Side-chain replacements in a minibinder against Csm2

Target, CRISPR system Cms protein Csm2 from Desulfobacterales (possibly one domain of it): MRVADEIKAHFDKNKNHQFGDVPASTIVKWAESCKFKERQLTPTQMRRFYDAIRGVWDDPKMKNMADGDKLEEMFLARLIFLRPAFAGAVRKNKIPPAFKEIMDQSIQKVKKKKDMYKFVKFFEAIIQYAE

Starting binder, 80 residues: MLTKEQIEALKKIADFYFWLLKGILSSQGKEAAIKYYERIVKKAAKKAGISEEETSKAFNKLIGVFFSSDGKEIEFDYKN

Structure prediction before any mutation:
């Protein structure tokens, strides 16, 4: 089963859960299961996306939030705007469609600070497990 | 001593992985970042067909990733 399908299935079974509710072991399992090759995930594109993600996470307003606090619209918008960037990168053959699907499924489930933390860790793990 | 092909192979591995080390250091701490660096060195050494020691020395010169003498600091020069 594709990792994007596993993510969707998880949240179909757990409709009240967001990304932060996913156990860390499951996050790592999903990231390891991606099995992307280095050539599929160009460093320029991955650094671009990670810088945007870290920009949200490292923002002083984010650092002052409690784990259960909902993200302000400004943070949600910054994450949502990654989706067109993923789509454009797929069109230019810069990233695999599977990577975009995985990111889209994950971003939809980021609503609170704790969700954002797990999402950052998931992105890092996907790259750490690339071959 | 290293061939041009070996240097290019090391650069490609570094370009793919090393931009993440700063984030890992911030998110997971120094020990995790050191372990991740060591994994990169092992992978790069295998791909380049050279020792891990030679690989680490090359990375120090190519991208400026250093450990302090006491092993508690990581410095790196991250290219755009």
């Amino acid at each position: 089963m594709r990792v994007a399908d596993e993510i969707k299935a998880h949240f179909d079974k757990n409709k009240n859960h967001q990304f932060g509710d996913v156990p860390a072991s499951t996050i790592v399992k999903w990231a390891e299961s991606c099995k992307f090759k280095e050539r599929q995930l160009t460093p320029t594109q991955m650094r671009r996306f990670y810088d945007a993600i870290r920009g949200v996470w490292d923002d002083p307003k984010m650092k002052n939030m409690a784990d259960g606090d909902k993200l302000e619209e400004m943070f949600l918008a910054r994450l949502i705007f990654l989706r067109p960037a993923f789509a454009g990168a797929v069109r230019k053959n810069k990233i695999p469609p599977a990577f975009k699907e995985i990111m889209d499924q994950s971003i939809q489930k980021v609503k609170k600070k704790k969700d954002m933390y797990k999402f950052v860790k998931f992105f890092e793990a996907i790259i750490q497990y690339a071959e | 001593m290293l061939t041009k092909e070996q240097i290019e192979a090391l650069k490609k591995i570094a370009d793919f992985y090393f931009w993440l080390l700063k984030g890992i250091l911030s998110s997971q701490g120094k020990e995790a970042a050191i372990k991740y660096y060591e994994r990169i060195v092992k992978k790069a050494a295998k791909k380049a067909g050279i020792s891990e020691e030679e690989t680490s020395k090359a990375f120090n010169k190519l991208i400026g990733v250093f450990f302090s003498s006491d092993g508690k600091e990581i410095e790196f020069d991250y290219k755009n």

The site is mostly helical. It includes the target's E38, P43, M46, R47, Y50, R54 and W57, along with a stretch from Y117 to the C-terminus. The starting binder meets it mainly through helix 1, with a few contacts from helix 2. All structures and outcomes here are computed, not measured. Every replacement is made in the binder, on the running best.

1. F16→H. In helix 1, F16 packs against the target's E38, L41, P43 and A130. Against the running best, here the starting binder, the variant wins on predicted affinity and is carried forward. H16 keeps only the P43 contact, and binder Q28 gains a hydrogen bond to target Q128, while several other contacts lapse. A smaller, more polar ring may suit a spot beside a glutamate, but the contacts do not explain the gain.

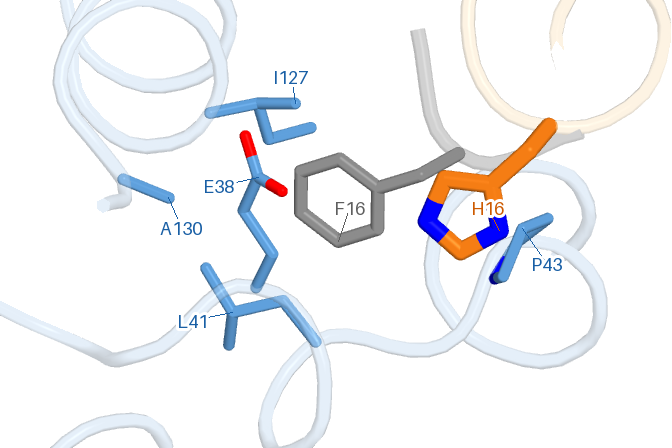
F16→H among target E38, L41, P43 and A130, with the old side chain gray, the new one orange and target residues blue. Dashes in these pictures mark polar contacts in a single prediction; the discussion ignores those that don't recur across predictions.

2. S27→L. In the running best, this helix 1 serine hydrogen-bonds to target E124. With leucine, predicted binding improves, and the replacement is kept. L27 lies against the target's W57, Y117, V120 and K121, and binder H16 now hydrogen-bonds to the backbone of target E38. Leucine probably covers a hydrophobic patch that serine is too small and polar to use.

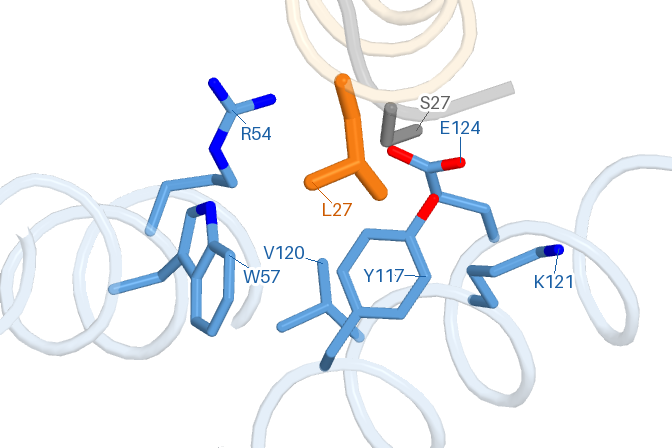
S27→L with target W57, Y117, V120, K121 and E124.

3. K47→Y. The binder's K47, in helix 2, forms a salt bridge with target E38 in the current model. Given tyrosine, computed binding drops. Y47 finds no lasting partner, and binder H16 loses its backbone hydrogen bond to E38. The missing positive charge is a likely cause.

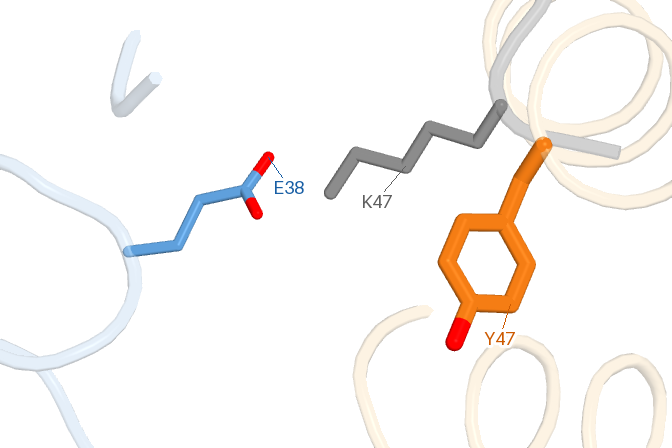
K47→Y with target E38.

4. N80→W. The binder's last residue, in a loop, only grazes target R47. Tryptophan presumably makes the binder inferior to the running best in modelled binding. The large ring settles nowhere on the target, and binder R39 stops packing against target Y129.

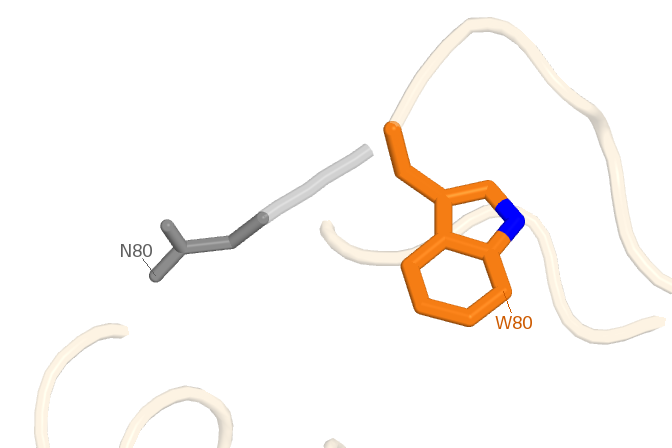
N80→W, with the old binder laid onto the new pose and no target residue near enough to draw.

5. N80→P. The same asparagine, with its faint contact to target R47, becomes proline. Against the running best, this variant loses on predicted affinity. P80 has no stable contact, and binder L20, R39 and K43 each lose one, although Q28 gains a hydrogen bond. Any effect of the terminus is probably indirect.

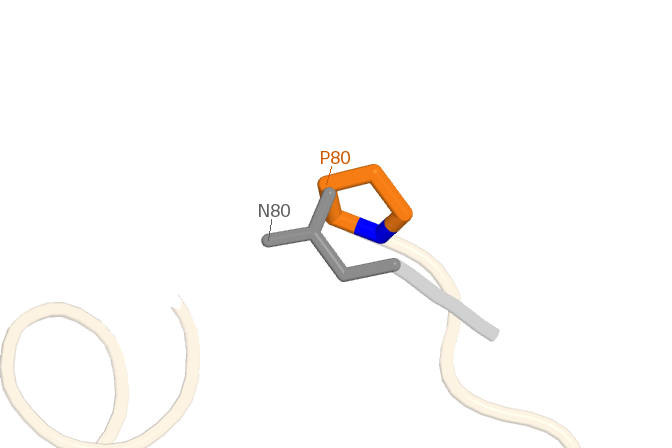
N80→P, with no target residue near enough to draw.

6. K43→E. The binder's K43, in helix 2, hydrogen-bonds to the backbone of target A130. With the charge reversed, predicted binding suffers badly, and no reliable complex emerges. Glutamate cannot donate that bond and would plausibly be repelled by the target's nearby E38 and E131.

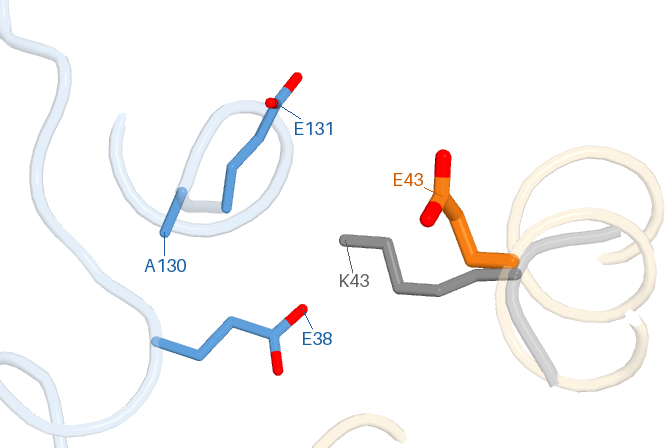
K43→E laid onto the earlier pose, with target E38, A130 and E131.

7. K47→L. Leucine replaces the binder lysine that pairs with target E38. Expected binding to the target drops. L47 makes no persistent contact, and binder H16 lets go of E38. Aromatic and aliphatic substitutes fare alike, which suggests that the charge is what counts.

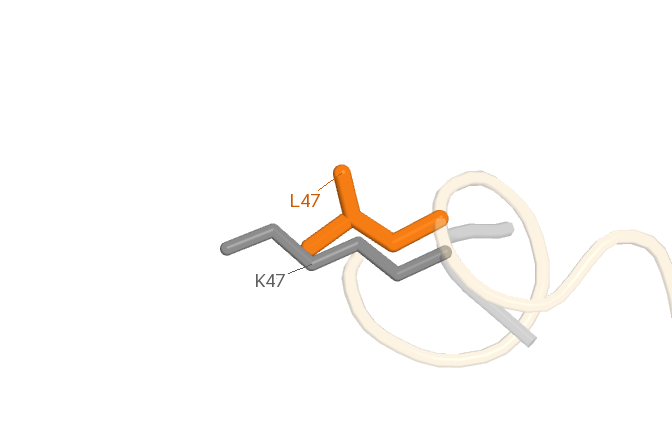
K47→L, with the old binder laid onto the new pose and no target residue near enough to draw.

8. H16→M. H16 rests against target E38 and P43 and hydrogen-bonds to the E38 backbone. Methionine leaves the binder inferior to the running best in predicted binding. M16 retains only P43. Its flexible, nonpolar side chain has no hydrogen-bond donor, which may account for the loss.

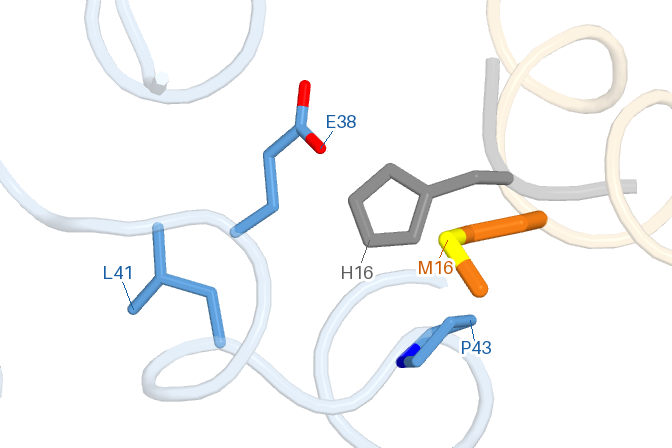
H16→M with target E38, L41 and P43.

9. S26→A. In helix 1, S26 hydrogen-bonds to target R54. Against the running best, the variant loses heavily on computed affinity. A26 scarcely reaches R54, and binder H16 loses its contacts with target E38. Only a hydroxyl is removed, so that bond seems to help seat the helix.

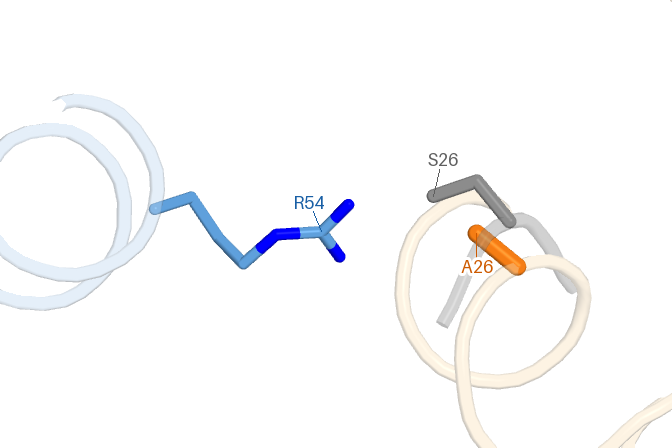
S26→A with target R54.

10. L20→I. L20, in helix 1, sits against the target's Y50, E124 and I127. With isoleucine, predicted binding suffers severely, and the binder cannot be placed with confidence. The two side chains are the same size, so shape is the likely issue: isoleucine branches closer to the backbone.

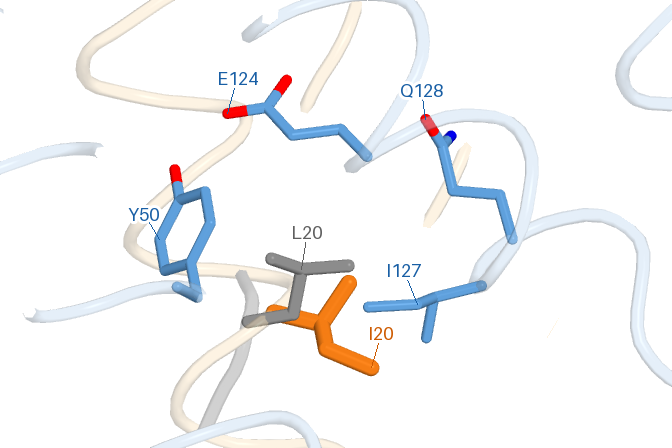
L20→I laid onto the earlier pose, with target Y50, E124, I127 and Q128.

11. W19→F. This helix 1 tryptophan contacts the target's M46, R47, Y50 and I127. Given phenylalanine, modelled binding drops steeply, leaving no trustworthy pose. A single ring probably cannot span the surface that the indole covers.

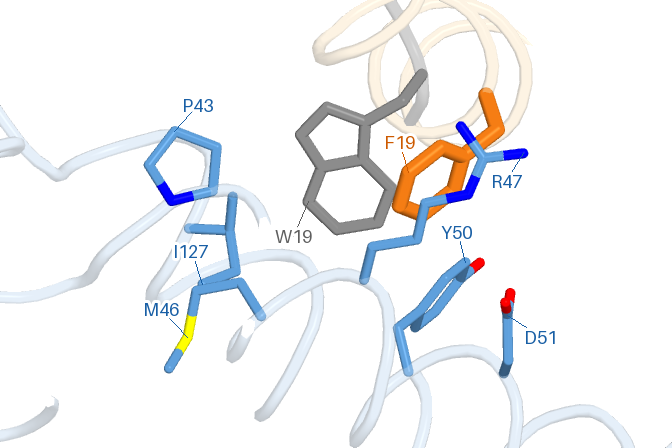
W19→F with target M46, R47, Y50 and I127.

12. H16→N. Asparagine replaces the histidine that touches target P43 and bonds to the backbone of target E38. In predicted binding, the variant is inferior to the running best. N16 keeps only P43, and binder W19 loses target I127. Since phenylalanine and methionine also trail histidine, the position seems to favor a ring and a hydrogen-bond donor together.

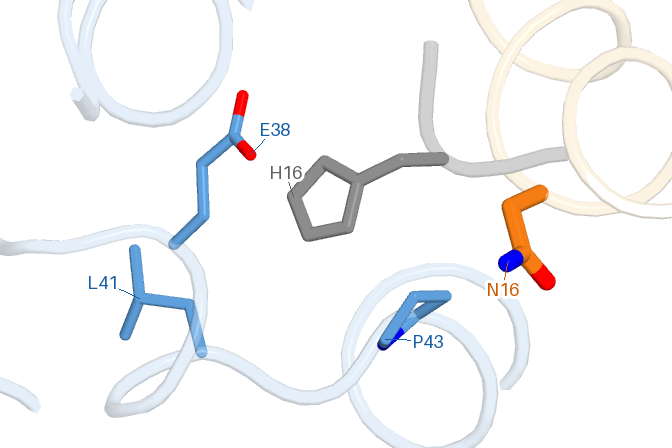
H16→N with target E38, L41 and P43.

13. G23→Q. G23, in helix 1, hydrogen-bonds through its backbone to target R54. Against the running best, the variant loses by a wide margin on predicted affinity, and its placement is uncertain. Glycine likely lets the helix lie close to the target, leaving no room for glutamine.

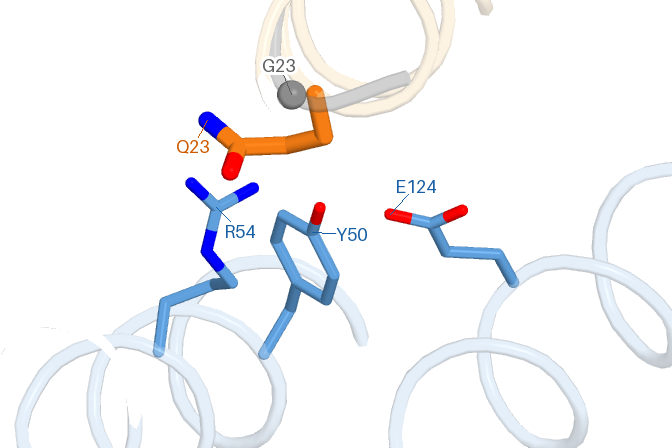
G23→Q laid onto the earlier pose, with target Y50, R54 and E124.

14. N80→M. Methionine replaces the terminal asparagine that brushes target R47. Computed binding suffers. M80 holds no contact, and the rest of the interface is unchanged. The contacts do not explain why asparagine outperforms tryptophan, proline and methionine.

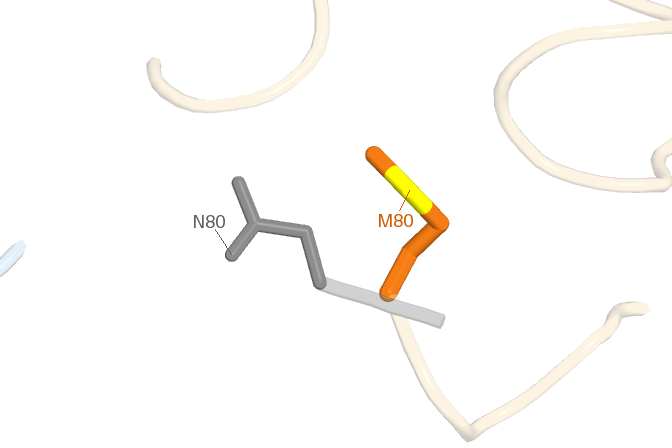
N80→M, with no target residue near enough to draw.

15. I24→G. I24, in helix 1, packs against target E124 and Q128. Given glycine, predicted binding drops sharply. The binder shifts, with G24 just brushing target K121. New contacts form, including binder A32 with target Y129, but the hydrogen bonds from binder H16 and S26 disappear. Glycine removes packing and may also loosen the helix.

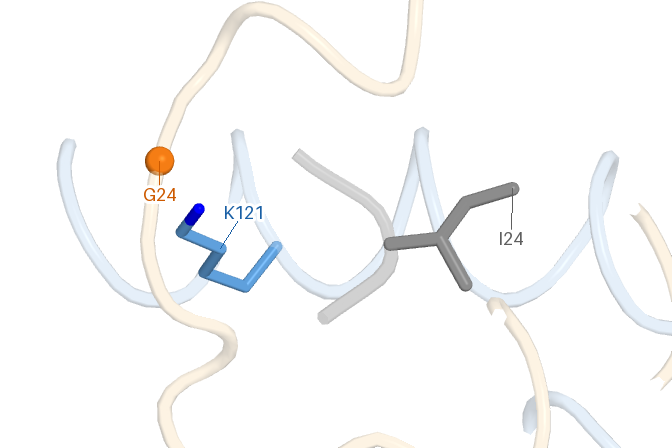
I24→G with target K121, the old binder laid onto the new pose.

16. R39→Y. From helix 2, R39 hydrogen-bonds to the backbone of target Q128 and lies against target Y129. Tyrosine makes the binder far inferior to the running best in expected binding, with no dependable docking. A rigid, neutral ring presumably cannot match arginine's reach and charge near the acidic C-terminus.

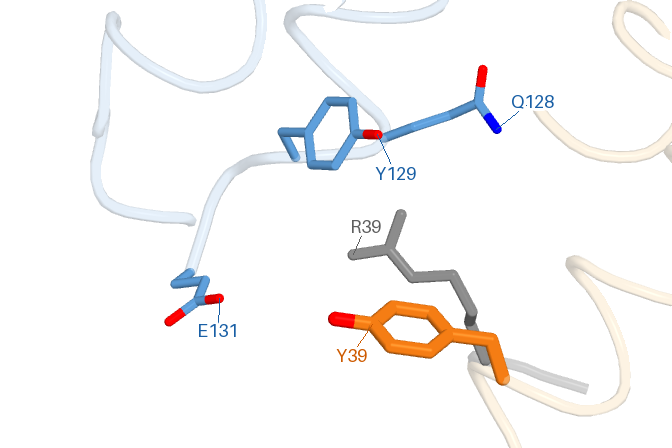
R39→Y laid onto the earlier pose, with target Q128, Y129 and E131.

17. Y36→F. Y36, in helix 2, packs against target Q128. Against the running best, the variant wins on predicted affinity and is carried forward. F36 makes the same contact, so the contacts alone do not explain the gain. The hydroxyl has no hydrogen-bond partner on the target and may have been costly to bury.

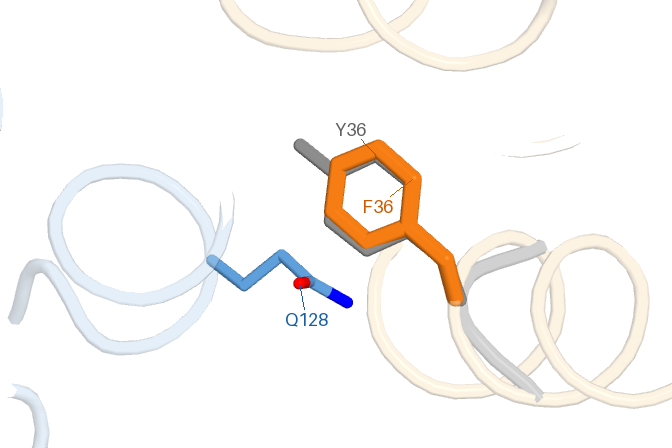
Y36→F with target Q128.

18. Y17→R. Y17, in helix 1, both packs against and hydrogen-bonds to target E38. With arginine, predicted binding suffers greatly. R17 forms a salt bridge with E38 and bonds to the backbones of target Q128 and A130, but binder H16 and R39 lose backbone bonds to target L41 and Q128, respectively. Arginine may compete with R39 in an already positive part of the binder.

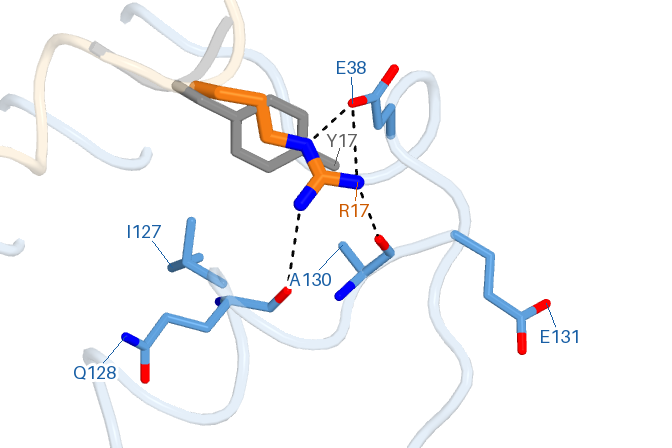
Y17→R with target E38, Q128 and A130.

19. W19→V. Valine replaces the tryptophan lying across the target's M46, R47, Y50 and I127. Modelled binding drops drastically, and no convincing complex forms. As with phenylalanine, the side chain is probably too small for this surface.

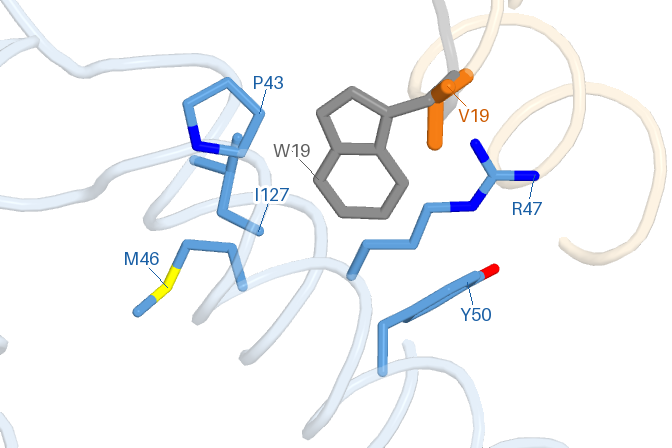
W19→V laid onto the earlier pose, with target M46, R47, Y50 and I127.

The best binder overall is design 17, which combines F16→H + S27→L + Y36→F. It has a confidently modelled interface and is predicted to bind far better than the start.

Final binder: MLTKEQIEALKKIADHYFWLLKGILSLQGKEAAIKFYERIVKKAAKKAGISEEETSKAFNKLIGVFFSSDGKEIEFDYKN

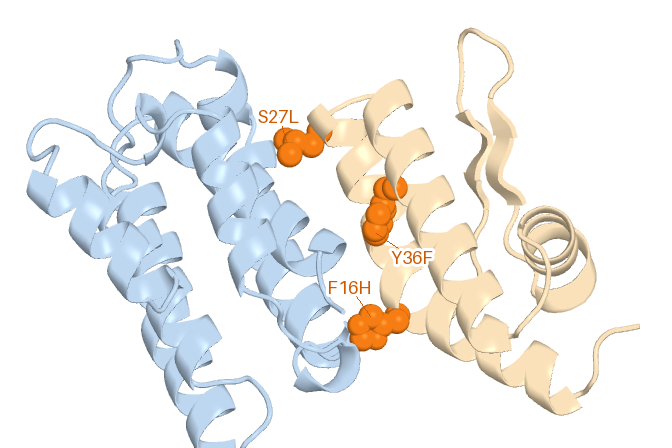
The final complex, with the target pale blue, the binder pale orange and side chains that differ from the start as orange spheres.

For this target, the predictions favor a closely fitted, hydrophobic face on helix 1. Binder W19 and L20 cover the target around Y50 and I127, I24 packs against E124 and Q128, and L27 reaches the patch at W57, Y117 and V120. Binder G23 and the S26 hydroxyl hold target R54.

Near target E38 and the C-terminus, the predictions favor polar rings and specific positive charges: H16 and Y17 on the binder's helix 1, and R39 and K43 on helix 2. Lysine is also preferred at binder position 47, although in the final model K43 makes the salt bridge to E38. Phenylalanine suits position 36, and asparagine is best left at 80.

The changes to avoid, by these predictions, are shrinking binder position 19 or 24, β-branching at 20, bulk at 23, removing the hydroxyl at 26, removing the positive charges on helix 2, and adding arginine at 17, despite the extra bonds it makes.